# Mutating an antibody Fv against Arabidopsis cryptochrome DASH

The target is the photolyase/cryptochrome alpha/beta domain of chloroplastic/mitochondrial cryptochrome DASH from Arabidopsis thaliana.

Target sequence: GVTILWFRNDLRVLDNDALYKAWSSSDTILPVYCLDPRLFHTTHFFNFPKTGALRGGFLMECLVDLRKNLMKRGLNLLIRSGKPEEILPSLAKDFGARTVFAHKETCSEEVDVERLVNQGLKRVGNSTKLELIWGSTM

Starting Fv, numbered sequentially along each chain: VH: QVQLVQSGAEVKKPGASVKVSCKASGYTSTYAKMHWVRQAPGQGLEWMGRIVLDNGLTKYAPRLQDRVTMTRDTSTSTVYMELSSLRSEDTAVYYCARQDFFRGYYWGQGTTVTVSS VL: DVVMTQSPLSLPVTLGQPASISCKSSQSFSPVVLSNPINWFQQRPGQSPRRLIYEVSKRDSGVPDRFSGSGSGTDFTLKISRVEAEDVGVYYCMQSLQSPYTFGQGTRLEIK

Here is the predicted structure of the unmutated complex.
């Protein structure tokens, strides 16, 4: 079956435990990044320099590099604009995914998104689980 | 430079079981999947299943899932495929193949299993 | 199961001439959201298979550049630009998107 790999803040291929766990648990990976505008408006995201256009440009460069590196390894990257708690359950239903992998986050807003994603996956009804990965690579 | 060495040829009677081993040497990690593929005489290749070395999770071809078991021993870098309730149509060369996370793909030399009365 | 159908099943080729092998799948593979899981293997007489091409068109390590792969959707092709004597053997396509993984029937390449 298909396994969804939800990229959040860790936009790299090397030393990526969530990527490896997704690869090892399934024959097919659907890597996804959600452009969630809520996270760009919170004070936790915007306590740093006031050049929002520059920060947006840097993010897009990172996503382009991530997709390029994933493609070098036989994968791709789906980029969707919107809320992860709506996007990920919809993709899980459409592809019959049993698992969504992501790295665990610690910021309260991102932890709240994890809870909402988990709730959304339960509503899909195909027993899709959210697996949150804590560790760094060895 | 990974090399896979399989156990030797076997002759079995119908109804018996066979257990084929596949040992990896060289710089290897548990970031890999080990596949088993068989080839009956004069026939093409048939995928039997695979085992993930890190966690032992298996996936088997539906035609074989009631008769095949794959296991691994990470301390010896060895995987095993056991096929039970053997029939004459199970006569084949059995290959292990290693699929590395970082794109290496390696095959063992094959193990001939002959099932005859 | 996804059925992979190869043609031709027998391919006599003159040394130095090109060869082309077709593989068709019973299901389409979308390249937009998933990797393309088409592989090509070579099995020389008396030997284990060897992967030549992965992900439709990427050559494996040590594979000569006279081998190339292409295709999309349901139609995939392996090409050898100039056949050499060492290319004798059977060639298999394989899909690895959906369990069980399935191979084509094989194409026997011979020098005529």

All structures and binding effects described here are computed, not measured.

## Trial 1: heavy-chain V to R at position 52, light-chain V to Y at position 32

Heavy-chain V52 rests against target S24, and the backbone of light-chain V32 hydrogen-bonds to target N76. Enlarging both is strongly disfavored by the calculation, so the starting design remains the running best. No reliable binding pose emerges. Crowding is plausible, but either mutation could be responsible.

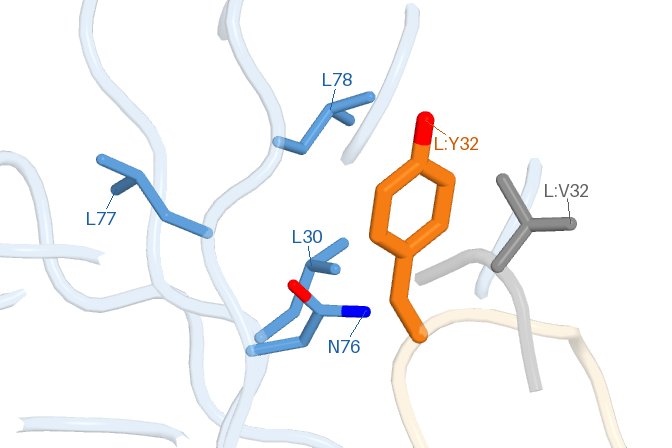
Light-chain V to Y at position 32 near target L30, N76, L77 and L78, with the old side chain gray, the new orange and the target blue. Only one of the repeated predictions is pictured each time, with dashes for its possible hydrogen bonds; the text follows the consensus of the predictions, so the two can differ.

## Trial 2: heavy-chain Y to E at position 31 and D to E at position 100

Heavy-chain Y31 lies against target Y20, while heavy-chain D100 grazes target W23. The pair is expected to help and becomes the running best. Both glutamates keep their predecessors' contacts, which leaves the gain unexplained.

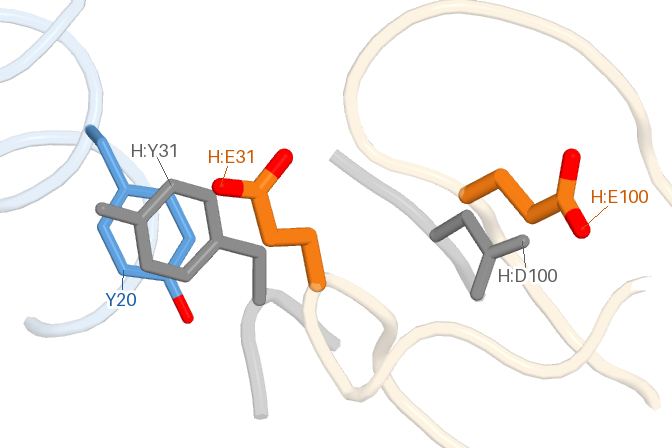
Heavy-chain Y to E at position 31 and D to E at position 100, with target Y20.

## Trial 3: heavy-chain D to Y at position 54

Heavy-chain D54 touches target Y20 and hydrogen-bonds to it. The calculation disfavors tyrosine here, and it is dropped. The ring keeps the contact but loses the bond, and the salt bridge from heavy-chain R50 to target D27 disappears. A compact carboxylate probably makes a better partner for the Y20 hydroxyl.

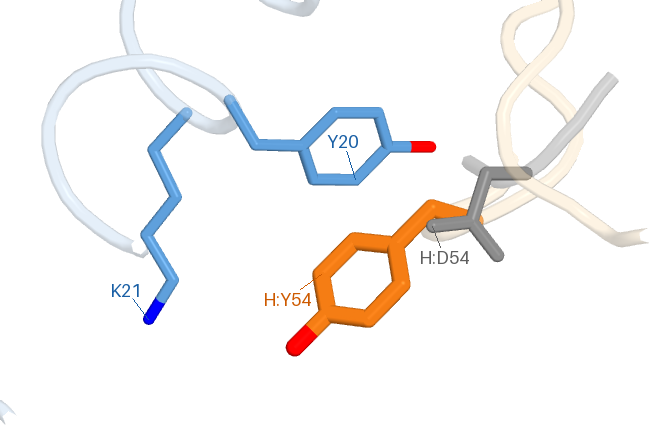
Heavy-chain D to Y at position 54, near target Y20 and K21.

## Trial 4: heavy-chain D to Y at position 54 and F to G at position 101

Heavy-chain D54 bonds to target Y20, and heavy-chain F101 nestles against target L19, Y20 and W23. This pair is expected to hurt greatly and is discarded. No dependable pose is found. Since tyrosine alone costs less, removing the phenylalanine probably adds to the damage.

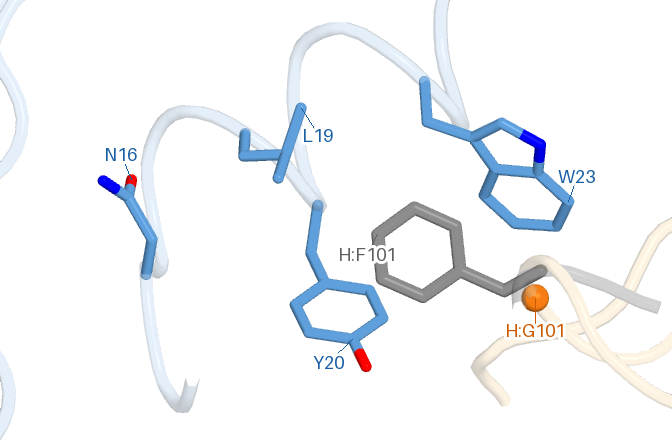
Heavy-chain F to G at position 101, near target N16, L19, Y20 and W23.

## Trial 5: light-chain S to H at position 30

Light-chain S30 has no consistent partner on the target. Histidine is expected to make little difference, so the running best stands. Its ring reaches target F95, a reminder that an added contact need not improve predicted binding.

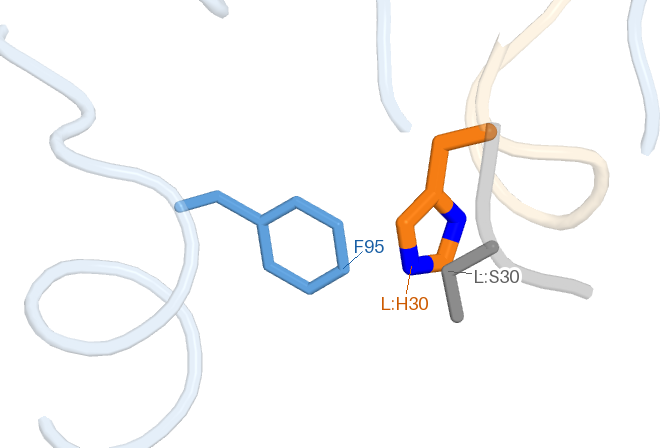
Light-chain S to H at position 30, with target F95.

## Trial 6: heavy-chain V to A at position 52

Heavy-chain V52 meets target S24. Trimming it is slightly disfavored, and valine stays. Alanine still touches S24, but heavy-chain R50 and K59 lose their salt bridges to target D27. Valine's bulk may help seat this loop.

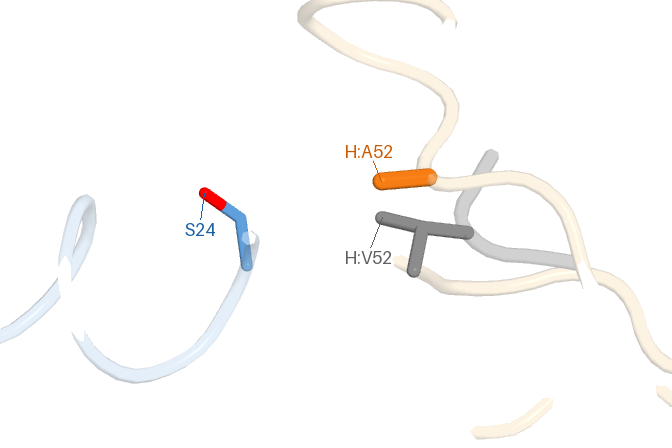
Heavy-chain V to A at position 52, beside target S24.

## Trial 7: light-chain E to Y at position 55 and L to S at position 97

Light-chain E55 contacts target G74. Light-chain L97 leans on target T28 and bonds to it through its own backbone. The calculation favors the pair, and both mutations enter the running best.

The tyrosine still covers G74, the serine keeps the backbone bond, and heavy-chain F102 gains contact with target L19. Glycine leaves the backbone exposed, which may suit a flat ring better than a charge, although neither mutation's contribution is isolated.

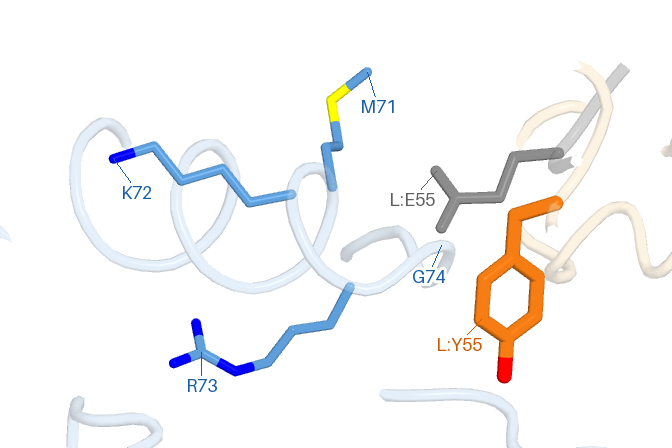
Light-chain E to Y at position 55, near target M71, K72, R73 and G74.

## Trial 8: light-chain S to H at position 30

In the updated running best, light-chain S30 still lacks a regular target contact. Histidine is now expected to help slightly and is carried forward. It finds no lasting partner either, though light-chain Y55 adds contact with target L75. The small benefit may be indirect.

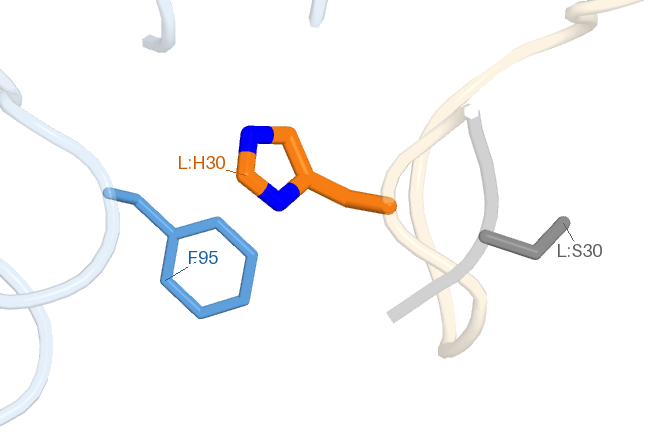
Light-chain S to H at position 30, with target F95 and the old binder overlaid on the new pose.

## Trial 9: heavy-chain E to L at position 31, light-chain H to W at position 30

Heavy-chain E31 touches target Y20, while light-chain H30 has no settled contact. Together the mutations are expected to hurt, and neither is kept. Leucine retains Y20 and tryptophan reaches target F95, but heavy-chain F101 loses target L19. The added hydrophobic bulk may disturb a better fit elsewhere.

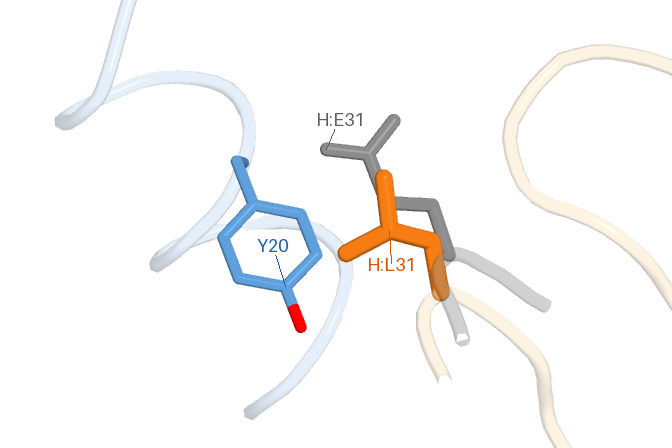
Heavy-chain E to L at position 31, beside target Y20.

## Trial 10: light-chain V to K at position 33 and K to R at position 58

Light-chain V33 sits against target L30 and L78, and light-chain K58 brushes target M71. The calculation is essentially indifferent, leaving the running best unchanged. The new lysine contacts target F95, and arginine settles against M71. Light-chain V32 picks up L78 and F95, perhaps compensating for its altered neighbor.

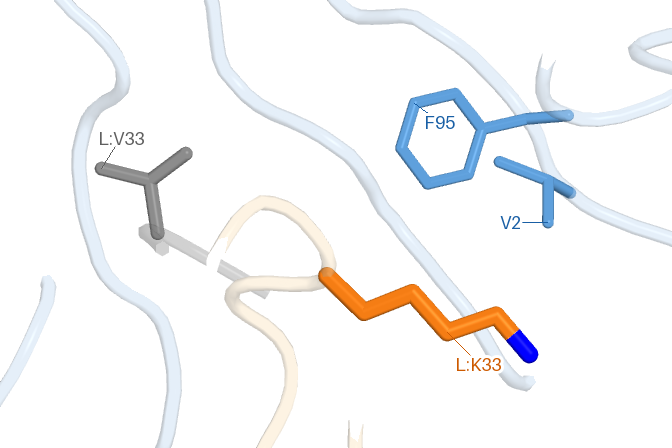
Light-chain V to K at position 33, with target V2 and F95 and the old binder overlaid on the new pose.

## Trial 11: light-chain V to W at position 33 and Y to H at position 55

The valine contacts target L30 and L78, and the tyrosine covers target G74 and L75. Little change is expected, and the pair is not adopted. Tryptophan meets target N76 and L78, while histidine keeps G74 and bonds to the target R73 backbone. These gains may offset losses such as the salt bridge between heavy-chain K59 and target D27.

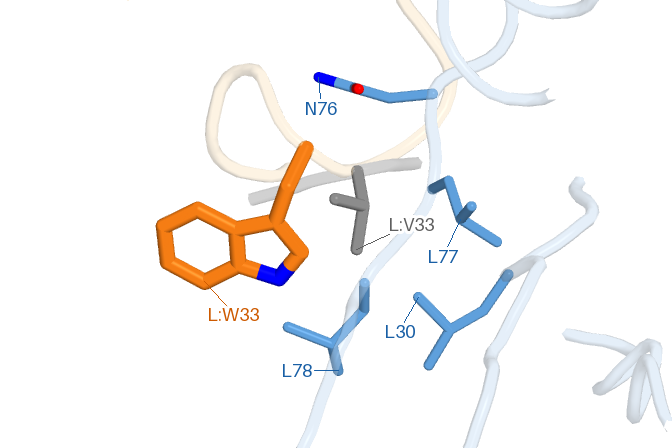
Light-chain V to W at position 33, near target L30, N76, L77 and L78.

## Trial 12: heavy-chain F to G at position 101 and F to Y at position 102

Heavy-chain F101 engages target L19, Y20 and W23, while heavy-chain F102 meets target V13, L19 and R73. The pair is heavily disfavored and set aside. The Fv cannot be placed reliably. Losing a whole ring seems a likelier cause than adding a hydroxyl, but this trial cannot separate them.

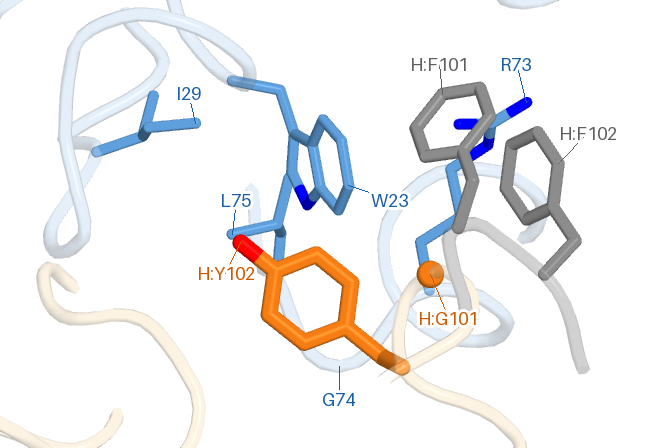
Heavy-chain F to G at position 101 and F to Y at position 102, near target W23, I29 and R73 to L75, with the old binder overlaid on the new pose.

## Trial 13: heavy-chain L to E at position 57

Heavy-chain L57 only skims target S24 and S25. Glutamate is expected to hurt, so leucine remains. The new side chain grazes just S25, and heavy-chain N55 loses its bond to the S24 backbone. Even a marginal contact residue may support its loop's shape.

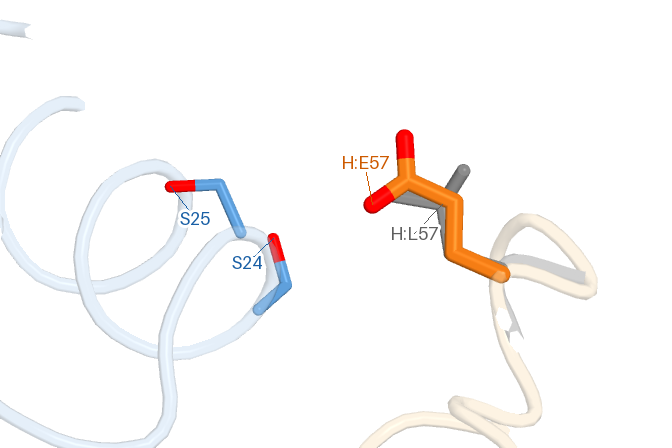
Heavy-chain L to E at position 57, near target S24 and S25.

## Trial 14: heavy-chain V to Q at position 52, light-chain K to V at position 58

Heavy-chain V52 abuts target S24, and light-chain K58 lightly touches target M71. The calculation strongly disfavors the pair, and the running best holds. Glutamine keeps S24 and bonds to target Y20, while the new valine still grazes M71. However, heavy-chain N55 loses its S24 bond and heavy-chain F102 loses target R73. Position 52 may lack room for long side chains, though here, as in trial 1, a second mutation clouds the inference.

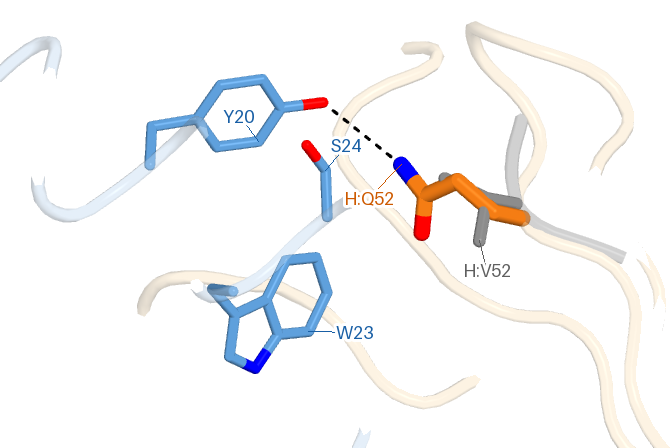
Heavy-chain V to Q at position 52, near target Y20, W23 and S24.

## Trial 15: light-chain V to H at position 33 and L to F at position 34

The valine touches target L30 and L78, and the leucine touches target T28 and F95. The two rings are expected to hurt slightly and are not retained. The pose shifts, with histidine against target V2, T28 and F95 and phenylalanine against target N76. Heavy-chain R50 loses its salt bridge to target D27, possibly a cost of that movement.

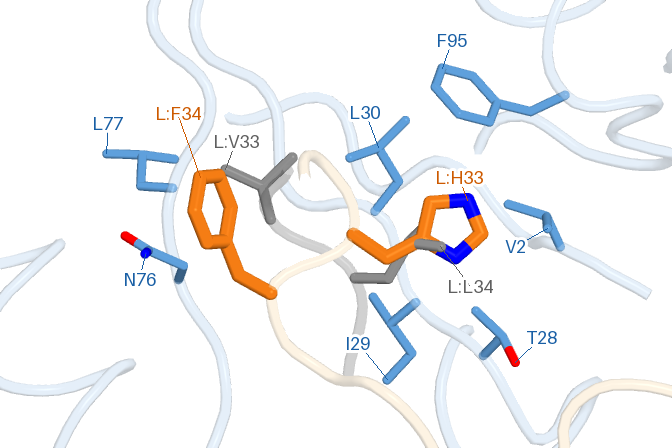
Light-chain V to H at position 33 and L to F at position 34, near target V2, T28, L30, N76 and F95.

## Trial 16: light-chain L to D at position 34 and Y to E at position 55

The leucine rests on target T28 and F95, and the tyrosine on target G74 and L75. These acidic replacements are disfavored and dropped. Aspartate merely brushes G74, while glutamate contacts target R73 and G74 and bonds to the latter's backbone. That bond probably cannot repay the lost nonpolar packing.

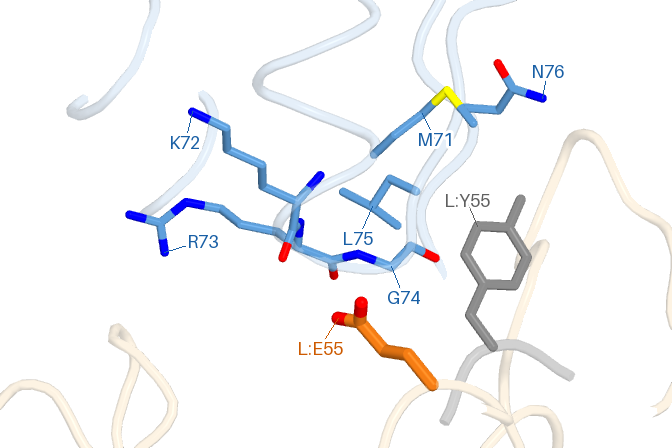
Light-chain Y to E at position 55, alongside target M71 through N76.

## Trial 17: heavy-chain F to G at position 101

Heavy-chain F101 lies across target L19, Y20 and W23. Glycine alone is expected to hurt severely and is rejected. No trustworthy pose remains. This isolates the mutation shared by trials 4 and 12: the ring probably anchors the Fv on this hydrophobic helix face, and glycine may also loosen the loop.

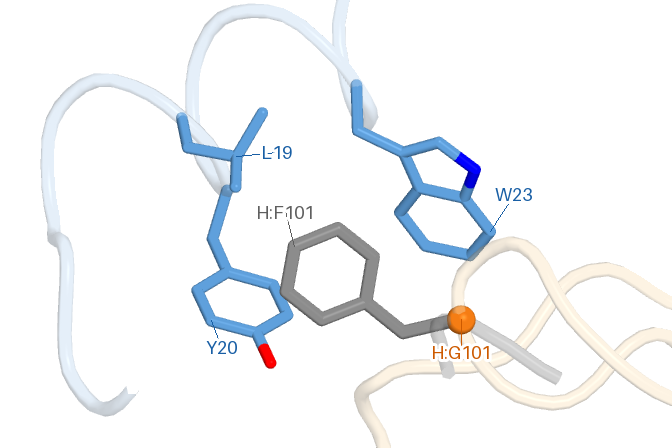
Heavy-chain F to G at position 101, near target L19, Y20 and W23.

## Trial 18: light-chain V to P at position 33 and K to R at position 58

The valine meets target L30 and L78, while the lysine skims target M71. The pair is neither favored nor disfavored, so the running best stays. Proline contacts target N76, L77 and L78, and arginine rests on M71. Light-chain V32 again appears to compensate, reaching target L30, L78 and F95.

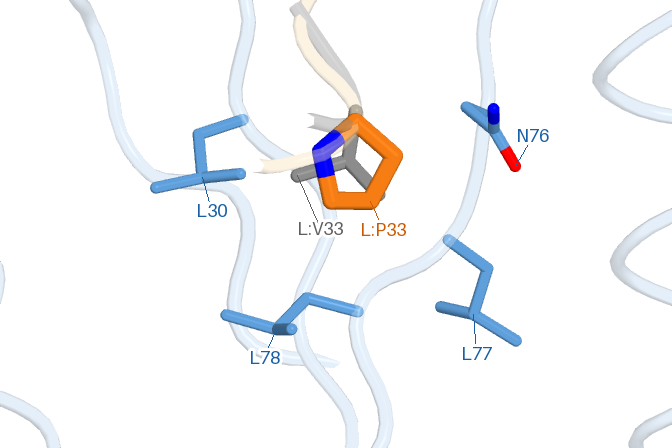
Light-chain V to P at position 33, near target L30, N76, L77 and L78.

## Trial 19: heavy-chain Q to M at position 99, light-chain S to Y at position 35

Heavy-chain Q99 lies against target W23, and light-chain S35 bonds to the backbone of target D27 and I29. No clear change is expected, and neither mutation is kept. Methionine preserves the W23 contact. Tyrosine keeps the D27 bond and touches target D27, T28, G74 and L75, but loses the I29 bonds, apparently an even trade.

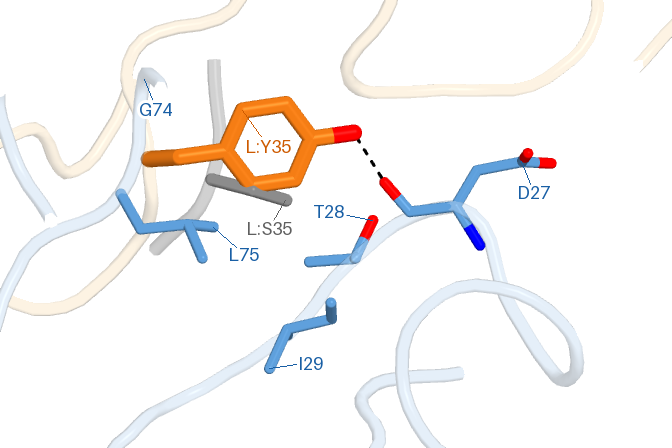
Light-chain S to Y at position 35, near target D27, T28, I29, G74 and L75.

## The final design

The overall best comes from trial 8 and is strongly favored by the calculation over the start. It carries heavy-chain E31 and E100 with light-chain H30, Y55 and S97. Confidence in its predicted interface is moderate.

Final sequence: VH: QVQLVQSGAEVKKPGASVKVSCKASGYTSTEAKMHWVRQAPGQGLEWMGRIVLDNGLTKYAPRLQDRVTMTRDTSTSTVYMELSSLRSEDTAVYYCARQEFFRGYYWGQGTTVTVSS VL: DVVMTQSPLSLPVTLGQPASISCKSSQSFHPVVLSNPINWFQQRPGQSPRRLIYYVSKRDSGVPDRFSGSGSGTDFTLKISRVEAEDVGVYYCMQSSQSPYTFGQGTRLEIK

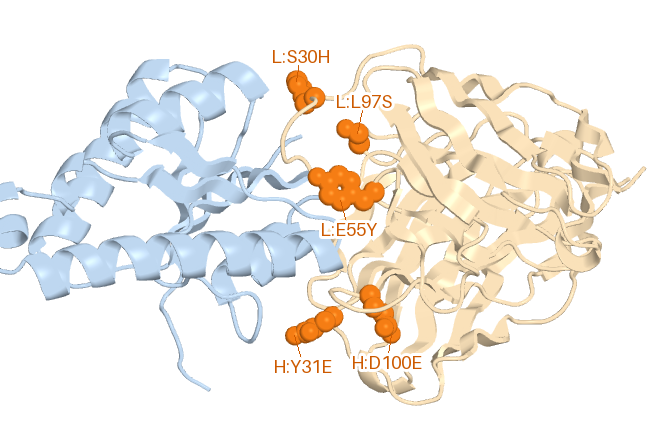
The final complex, with the target pale blue, the binder pale orange and side chains that differ from the start as orange spheres.

## What this target wants from a binder

Most clearly, the predictions favor keeping the hydrophobic ring of heavy-chain F101 against target L19, Y20 and W23. Along the same helix, they favor compact heavy-chain V52 against target S24, hydrogen-bonding heavy-chain D54 at Y20, and leucine over glutamate at heavy-chain 57. Glutamate looks preferable at heavy-chain 31, although only paired mutations support this.

Target D27 attracts modelled salt bridges from heavy-chain K33, R50 and K59, suggesting that these positive charges are worth preserving. In the light chain, paired trials point toward a ring at position 55 over target G74 and leucine at position 34 near target T28 and F95. Serine suffices at light-chain 97, whose backbone supplies the bond, and light-chain 33 tolerates varied side chains.

The predictions argue against glycine at heavy-chain 101 and tyrosine at heavy-chain 54. Less certainly, they discourage long side chains at heavy-chain 52 and acids at light-chain 34 and 55.